The target is an MmcQ/YjbR family DNA-binding protein from an Acidimicrobiales bacterium.

Target sequence: MLNKLRSVVLSLPGVEERVSHHAPSFYVRSKSFCRFHDVEFGSDDRVALWCRAPSGAAAELSTAEPERFFQPTPSASGVFADWLGVYLDTVGSDAPDWKELGAMLEEAYRLVAPKRLAAELDQR

Starting nanobody, numbered sequentially rather than by an antibody scheme: EVQLVESGGGLVQPGGSLRLSCAASGFNIGVYAIAWFRQAPGKEREGVSGIAPAYGRTYYADSVKGRFTISSDNAKNTVYLQMNSLRPEDTAVYYCARGRFWSLRILDPSNFDYWGKGTLVTVSS

Backbone model:
């Protein structure tokens, strides 16, 4: 799962991977937009990604499709407010769709990327 | 229950204008991509325009750029398509559709989960 996530997000202009809060995290410049979580990285026993989302999207999606989506627990500082959790260890009809997730991760990237870098995606 | 209800179609002369509305219920349009597709007789359904209200992003097919404007009113949970300078080739059934989330990258009908019944727009010479 982590290698698949890397193949998607590291293809975006200017994305770098760093460890933050004991988990693989993906940044453009100084801003993170995606994190990977599994047992090794502080998850209970689920495999998931967290990504930035529009205000209210995490609540809406987690209510509509709770088997696929959740709201990450905010830190005391509120650092992960407006982030969406996506389960990656789902199977069957709820299994991860990486075409769909790629589009979602691109939008998370656009929330924080400098406009010049985001514009490179529009030319691809 | 997710529903999309189109309105505003009708008969108009070339050069005229129409405003289509897509009233959504059962979900918050602010979270999802909403798009207009159209299908003329004997042709495949094609993407016309889309909006992602959370980002203020819009998309237009080349054939309608400069003539059509998509907008949203989140308080009314409604998306609008203002169609100006209409041409006979704009004649089609226009469908409103919801994407699975907020991305506009792909206006392919297979990426949209919920569809309205459509509204007929006829531009007659």
């Amino acid at each position: 799962m982590l290698n698949k996530l890397r193949s998607v997000v590291l293809s975006l202009p200017g994305v770098e991977e760093r460890v933050s809060h004991h988990a693989p995290s993906f940044y453009v410049r100084s801003k993170s937009f995606c994190r990977f979580h599994d047992v090794e990285f502080g998850s209970d026993d689920r495999v998931a990604l967290w990504c930035r989302a529009p205000s209210g999207a995490a609540a809406e999606l987690s209510t509509a499709e709770p088997e696929r989506f959740f709201q990450p627990t905010p830190s005391a500082s509120g650092v992960f407010a407006d982030w969406l959790g996506v389960y990656l260890d789902t199977v069957g009809s709820d299994a991860p769709d990486w075409k769909e997730l790629g589009a979602m991760l691109e939008e998370a990237y656009r929330l924080v990327a400098p406009k010049r870098l985001a514009a490179e995606l529009d030319q691809r | 229950e997710v529903q999309l209800v189109e309105s505003g179609g009708g008969l108009v002369q070339p050069g005229g204008s129409l405003r289509l509305s897509c009233a959504a219920s059962g979900f918050n349009i602010g979270v999802y991509a909403i798009a207009w597709f159209r299908q003329a007789p004997g042709k495949e359904r094609e993407g016309v325009s889309g909006i992602a209200p959370a980002y203020g992003r819009t998309y237009y097919a080349d054939s309608v750029k400069g003539r059509f404007t998509i907008s949203s009113d989140n308080a009314k949970n409604t998306v609008y398509l203002q169609m100006n300078s209409l041409r006979p080739e704009d004649t089609a059934v226009y469908y409103c559709a919801r994407g699975r989330f907020w991305s506009l990258r792909i206006l392919d009908p297979s990426n949209f989960d919920y569809w309205g019944k459509g509204t007929l727009v006829t531009v007659s010479s």

All structures and binding effects described here are predicted by computation, not measured at the bench.

The first trial makes Tyr55His in the nanobody's CDR2, where the tyrosine packs against target Pro54, Glu107 and Leu111. The mutation is predicted to be harmless, but brings no gain and is not kept. Histidine still rests on Leu111 and hydrogen-bonds to Glu107, perhaps offsetting the lost packing.

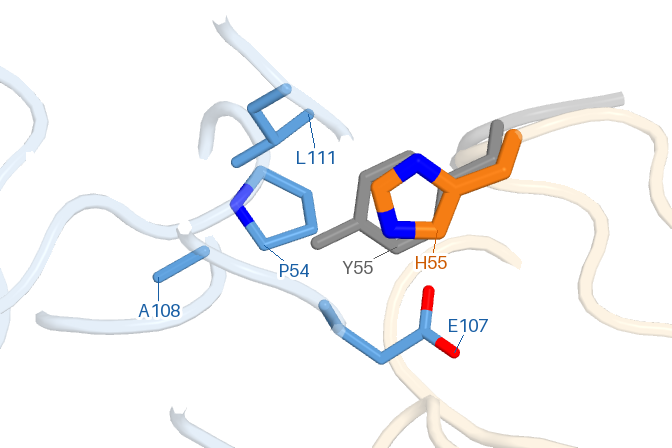
Tyr55His beside target Pro54, Glu107 and Leu111, with the old side chain gray, the new one orange and target residues blue. Throughout, dashed lines are the polar contacts of just the one model drawn; the text goes by what most predictions agree on, which may be fewer bonds.

Trial 2 makes Leu104Glu in CDR3, at a leucine that only grazes target Glu107. Predicted affinity hardly moves, and the parent sequence stays. The glutamate finds no stable partner, and the nanobody shifts, trading some contacts for others. The leucine seems to contribute little.

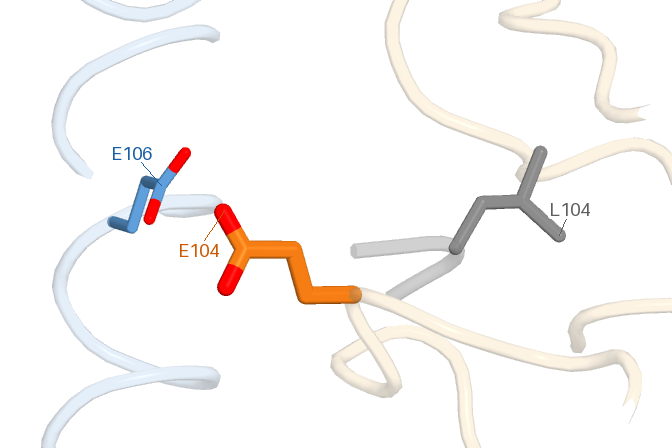
Leu104Glu near target Glu106.

Phe101Arg, in trial 3, replaces a CDR3 ring lying against Glu100, Ala103 and Met104 of a target helix. It is expected to hurt badly and is discarded. No reliable pose emerges. Despite the nearby glutamate, this spot probably suits a hydrophobic ring better than a charge.

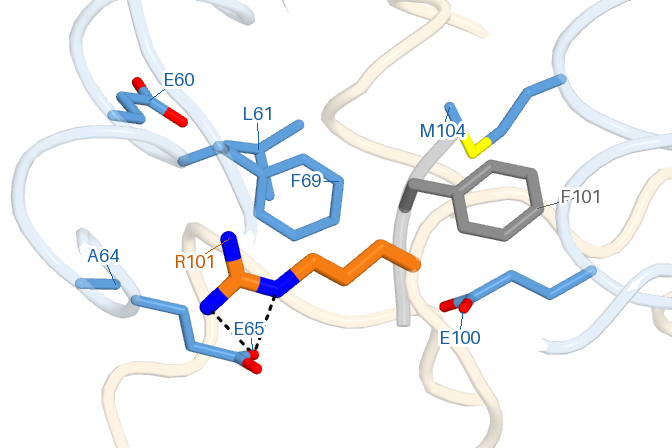
Phe101Arg among target Leu61, Phe69, Glu100 and Met104.

Trial 4 combines Tyr55Lys with Phe101Gly, removing the rings that meet target Pro54 and Met104, respectively. The pair greatly underperforms the parent sequence in silico and is dropped. It cannot be placed with confidence. Losing the phenylalanine is a plausible cause, though the lysine may share the blame.

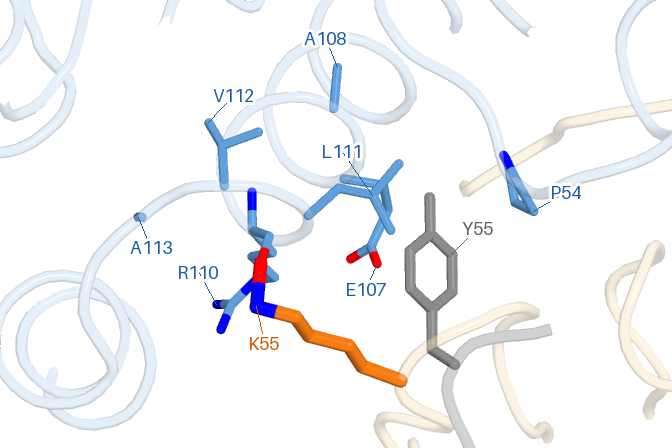
Tyr55Lys near target Pro54, Glu107, Arg110 and Leu111.

In trial 5, Tyr32Ile changes a CDR1 residue packed against target Glu60 and Leu61, while Leu104Asn changes the leucine skimming target Glu107. Predicted affinity decreases, so neither is kept. The pose is uncertain, and since position 104 tolerated glutamate, suspicion falls on the loss of the tyrosine.

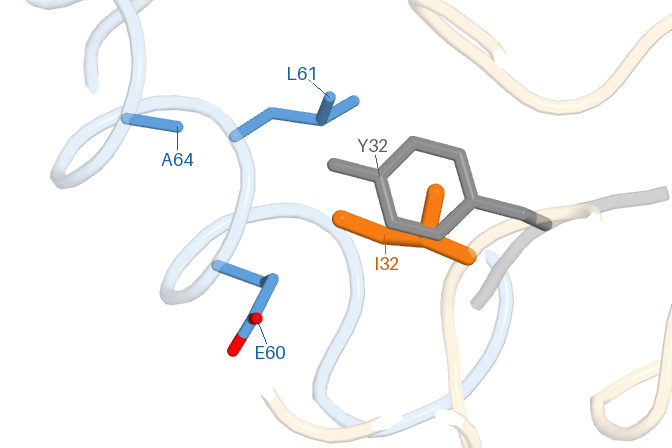
Tyr32Ile beside target Glu60, Leu61 and Ala64.

Trial 6, Phe27Gly, strips away a CDR1 side chain that makes only glancing contact with target Glu60. This is predicted to be neutral, and the parent sequence stands. Glycine brushes Glu60 just as lightly, suggesting that the ring adds little.

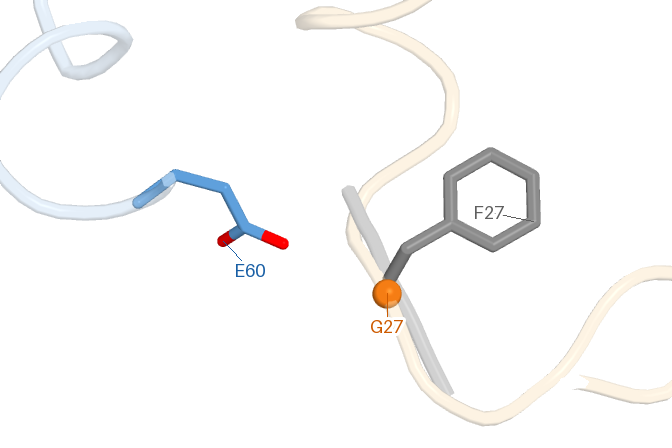
Phe27Gly near target Glu60.

Trial 7 pairs Phe27Lys with Tyr32His, at the phenylalanine just reaching target Glu60 and the tyrosine resting on target Glu60 and Leu61. The combination is predicted to be very harmful and is set aside. There is no trustworthy pose to inspect, but the dispensable ring at 27 makes position 32 the likelier source of trouble.

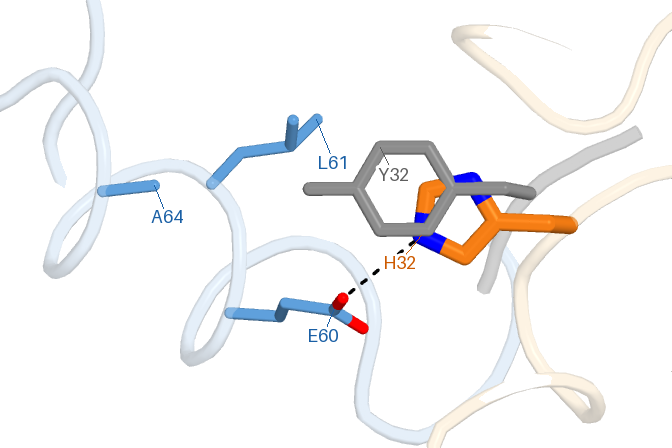
Tyr32His beside target Glu60, Leu61 and Ala64.

Tyr55Glu, in trial 8, puts an acid where the tyrosine covers target Pro54, Glu107 and Leu111. It performs about as well as the parent sequence in silico and is not adopted. The glutamate gives up that packing and forms a salt bridge with target Lys115, which may compensate.

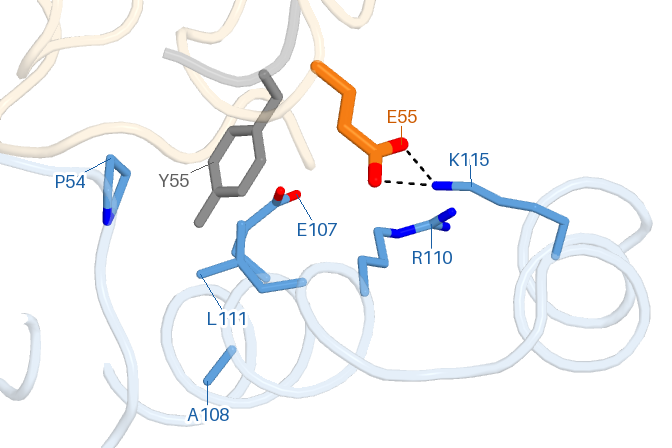
Tyr55Glu with target Pro54, Glu107, Leu111 and Lys115.

Trial 9 makes Trp102Phe in CDR3, where the tryptophan nestles among target Ala53, Pro54, Ala57, Leu61, Met104 and Glu107. Predicted affinity is essentially unchanged, so tryptophan stays. The smaller ring retains Ala53, Pro54 and Leu61, and the neighboring Phe101 now reaches Leu61 too, although nanobody Arg105 loses target Glu106. Either aromatic apparently suits this largely hydrophobic hollow.

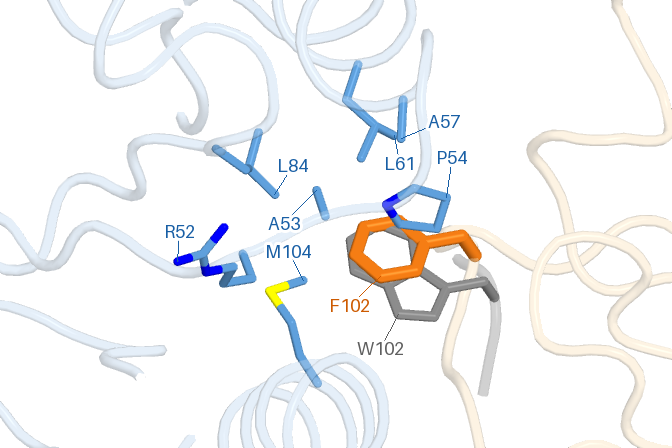
Trp102Phe among target Ala53, Pro54, Ala57, Leu61 and Met104.

Trial 10 brings together Phe27Arg, at the ring grazing target Glu60, and Ser103Phe, at a CDR3 serine against target Ala103 and Glu107. Predicted affinity increases, and this becomes the parent sequence. Arg27 forms a salt bridge with Glu60 and touches target Ala64, while Phe103 extends the serine's packing to target Met104. Nanobody Phe101 also gains target Leu61 and Phe69. Both charge pairing and added hydrophobic cover could help, and the credit cannot be divided.

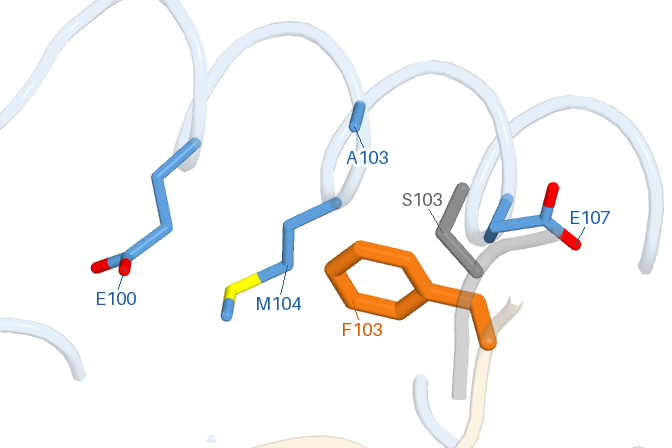
Ser103Phe against target Glu100, Ala103, Met104 and Glu107.

Trial 11 makes Tyr32His alone, in a parent sequence whose tyrosine both packs against and hydrogen-bonds to target Glu60. The mutation is expected to hurt and is rejected. Histidine preserves both interactions, though nanobody Arg105 loses a salt bridge with target Glu107. The local contacts do not explain the decline, but it supports the earlier suspicion about replacing Tyr32.

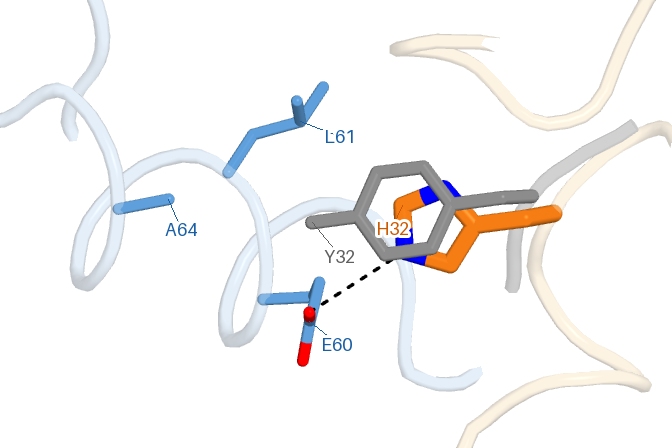
Tyr32His next to target Glu60, Leu61 and Ala64.

Arg100Lys, in trial 12, alters a CDR3 arginine that forms salt bridges with target Glu65 and Glu100 but sits close to target Arg68. The variant outperforms the parent sequence in silico and replaces it. Lysine only lightly touches target Leu61 and Glu100. Relief of repulsion from Arg68 might contribute, but with the salt bridges gone, the contacts offer no clear explanation.

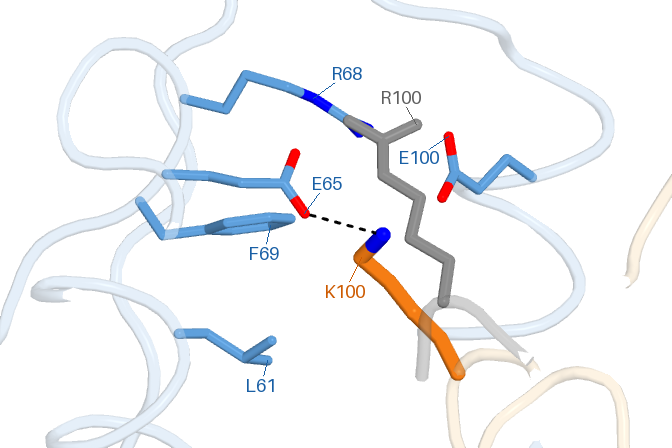
Arg100Lys among target Leu61, Glu65, Arg68 and Glu100.

Trial 13 couples Tyr32Glu with Phe103Gly. In the current model, the tyrosine hydrogen-bonds to target Glu60 and packs on Leu61, while the phenylalanine merely skims target Glu100. Predicted affinity decreases sharply, and both are discarded. The nanobody adopts a different pose, with neither new residue holding a contact. An acid facing Glu60 would probably be repelled, though the glycine could also matter.

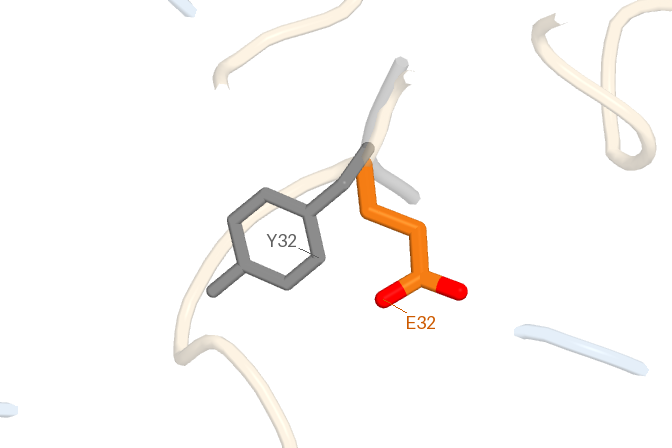
Tyr32Glu, with the old binder laid onto the new pose and no target residue close enough to draw.

Trial 14 makes Phe101Leu and Arg105Tyr in CDR3. In this parent's model, Phe101 has no persistent contact and Arg105 lies near the like-charged target Arg110. Together they are expected to hurt severely and are not retained. Leucine packs on target Leu61, Glu65 and Phe69 and makes a backbone hydrogen bond to target Glu100, while Tyr105 finds no partner. The pose shifts and nanobody Tyr32 leaves target Glu60 for Glu65, which may cost more than the new contacts repay.

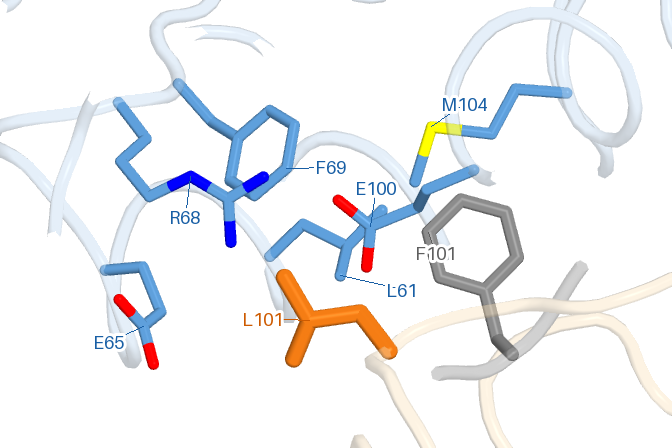
Phe101Leu near target Leu61, Glu65, Phe69 and Glu100, with the old binder laid onto the new pose.

Lys100Ser, in trial 15, shortens the side chain that brushes target Leu61 and Glu100. It is predicted to be strongly harmful, so lysine stays. No dependable pose is found. As arginine and lysine both work here, a long, positive side chain may matter near the target's glutamates even without steady salt bridges.

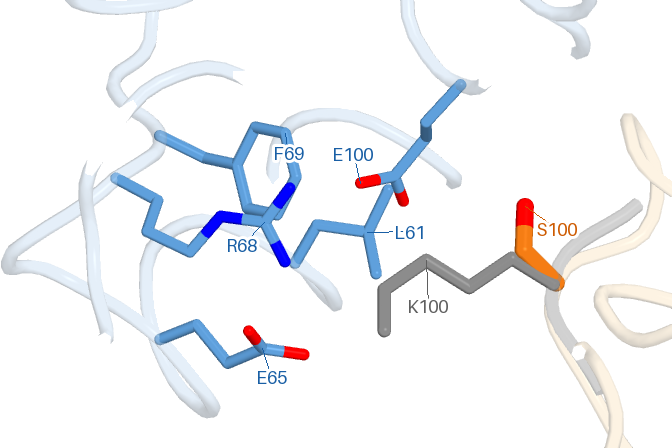
Lys100Ser near target Leu61, Glu65, Arg68 and Glu100, with the variant laid onto the earlier design's pose.

Trial 16 makes Tyr55Val, again at the ring lying on target Pro54, Glu107 and Leu111. This is predicted to be helpful and enters the parent sequence. Valine does little more than touch Pro54, so the contacts do not account for the gain. As histidine and glutamate suggested, the tyrosine's packing seems unnecessary.

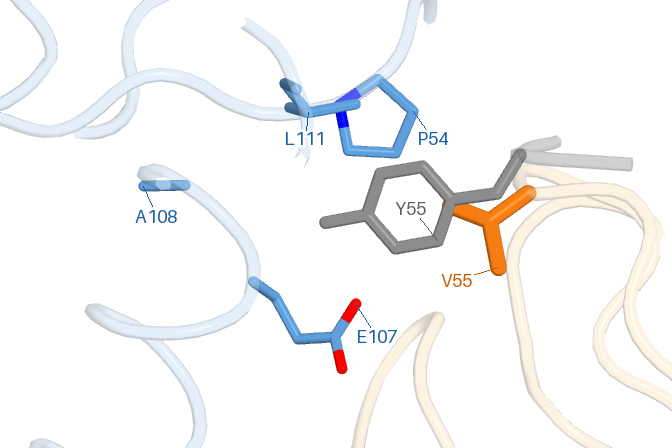
Tyr55Val beside target Pro54, Glu107 and Leu111.

Trial 17 combines Asn111Asp and Phe112Ala, at CDR3 positions with no lasting target contact. The pair is expected to help, and both are carried forward. Neither new residue engages the target, and nanobody Val31 and Arg105 lose contacts with target Glu60 and Glu106, respectively. Any benefit is presumably indirect, perhaps through the loop's shape.

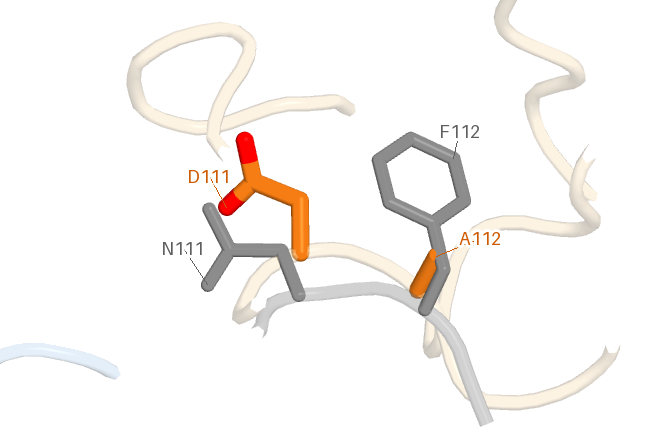
Asn111Asp and Phe112Ala, with no target residue close enough to draw.

Trial 18 introduces Asn28Arg, at a CDR1 asparagine hydrogen-bonded to target Glu60, and Val55Arg, at the valine resting on target Pro54. The variant underperforms by a wide margin in silico, and the parent sequence is kept. Arg28 loses hold of Glu60. Arg55 pairs with target Glu107 but approaches target Arg110, while nanobody Arg57 loses its own bridge to Glu107. The lost hydrogen bond and the crowding of positive charges are both plausible causes.

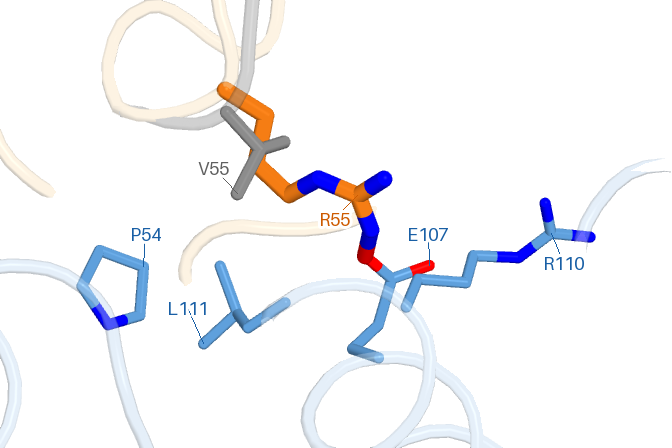
Val55Arg near target Pro54, Glu107, Arg110 and Leu111.

The best design is therefore the one from trial 17, carrying Phe27Arg, Tyr55Val, Arg100Lys, Ser103Phe, Asn111Asp and Phe112Ala. It far outperforms the starting nanobody in silico, and its interface is predicted with confidence.

Final sequence: EVQLVESGGGLVQPGGSLRLSCAASGRNIGVYAIAWFRQAPGKEREGVSGIAPAVGRTYYADSVKGRFTISSDNAKNTVYLQMNSLRPEDTAVYYCARGKFWFLRILDPSDADYWGKGTLVTVSS

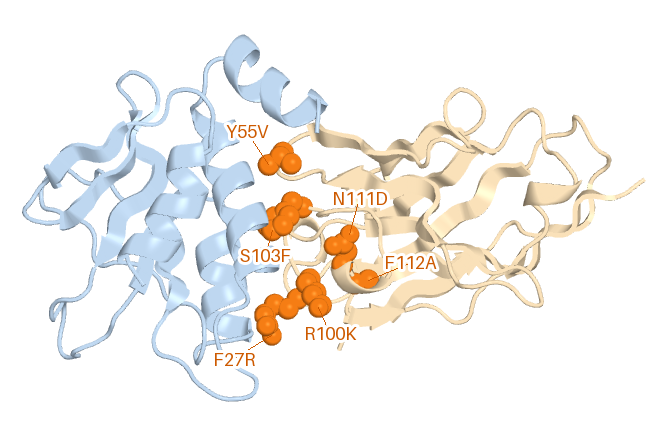
The whole final complex, with the target pale blue, the binder pale orange and side chains that differ from the start as orange spheres.

The predictions favor an aromatic CDR3 core at nanobody positions 101 to 103, covering the target's hydrophobic surface around Pro54, Ala57, Leu61, Phe69, Ala103 and Met104. Phenylalanine is favored at 101 and 103, though neither 103 mutation was tested alone, and either tryptophan or phenylalanine serves at 102. Beside this core, target Glu60 is best met by hydrogen bonds from nanobody Asn28 and Tyr32 and a salt bridge from Arg27, while target Glu107 pairs with nanobody Arg57. Lysine is preferred at nanobody position 100 and a compact valine at 55, and the Asp111 and Ala112 pair is favored without touching the target.

The predictions argue against replacing Tyr32, putting a charge at 101 or shortening 100 to serine. Positive charge at 55, near target Arg110, is also suspect, although it was only tried alongside other mutations. Extra contacts alone are a poor guide, since some favored mutations make fewer than the residues they replace.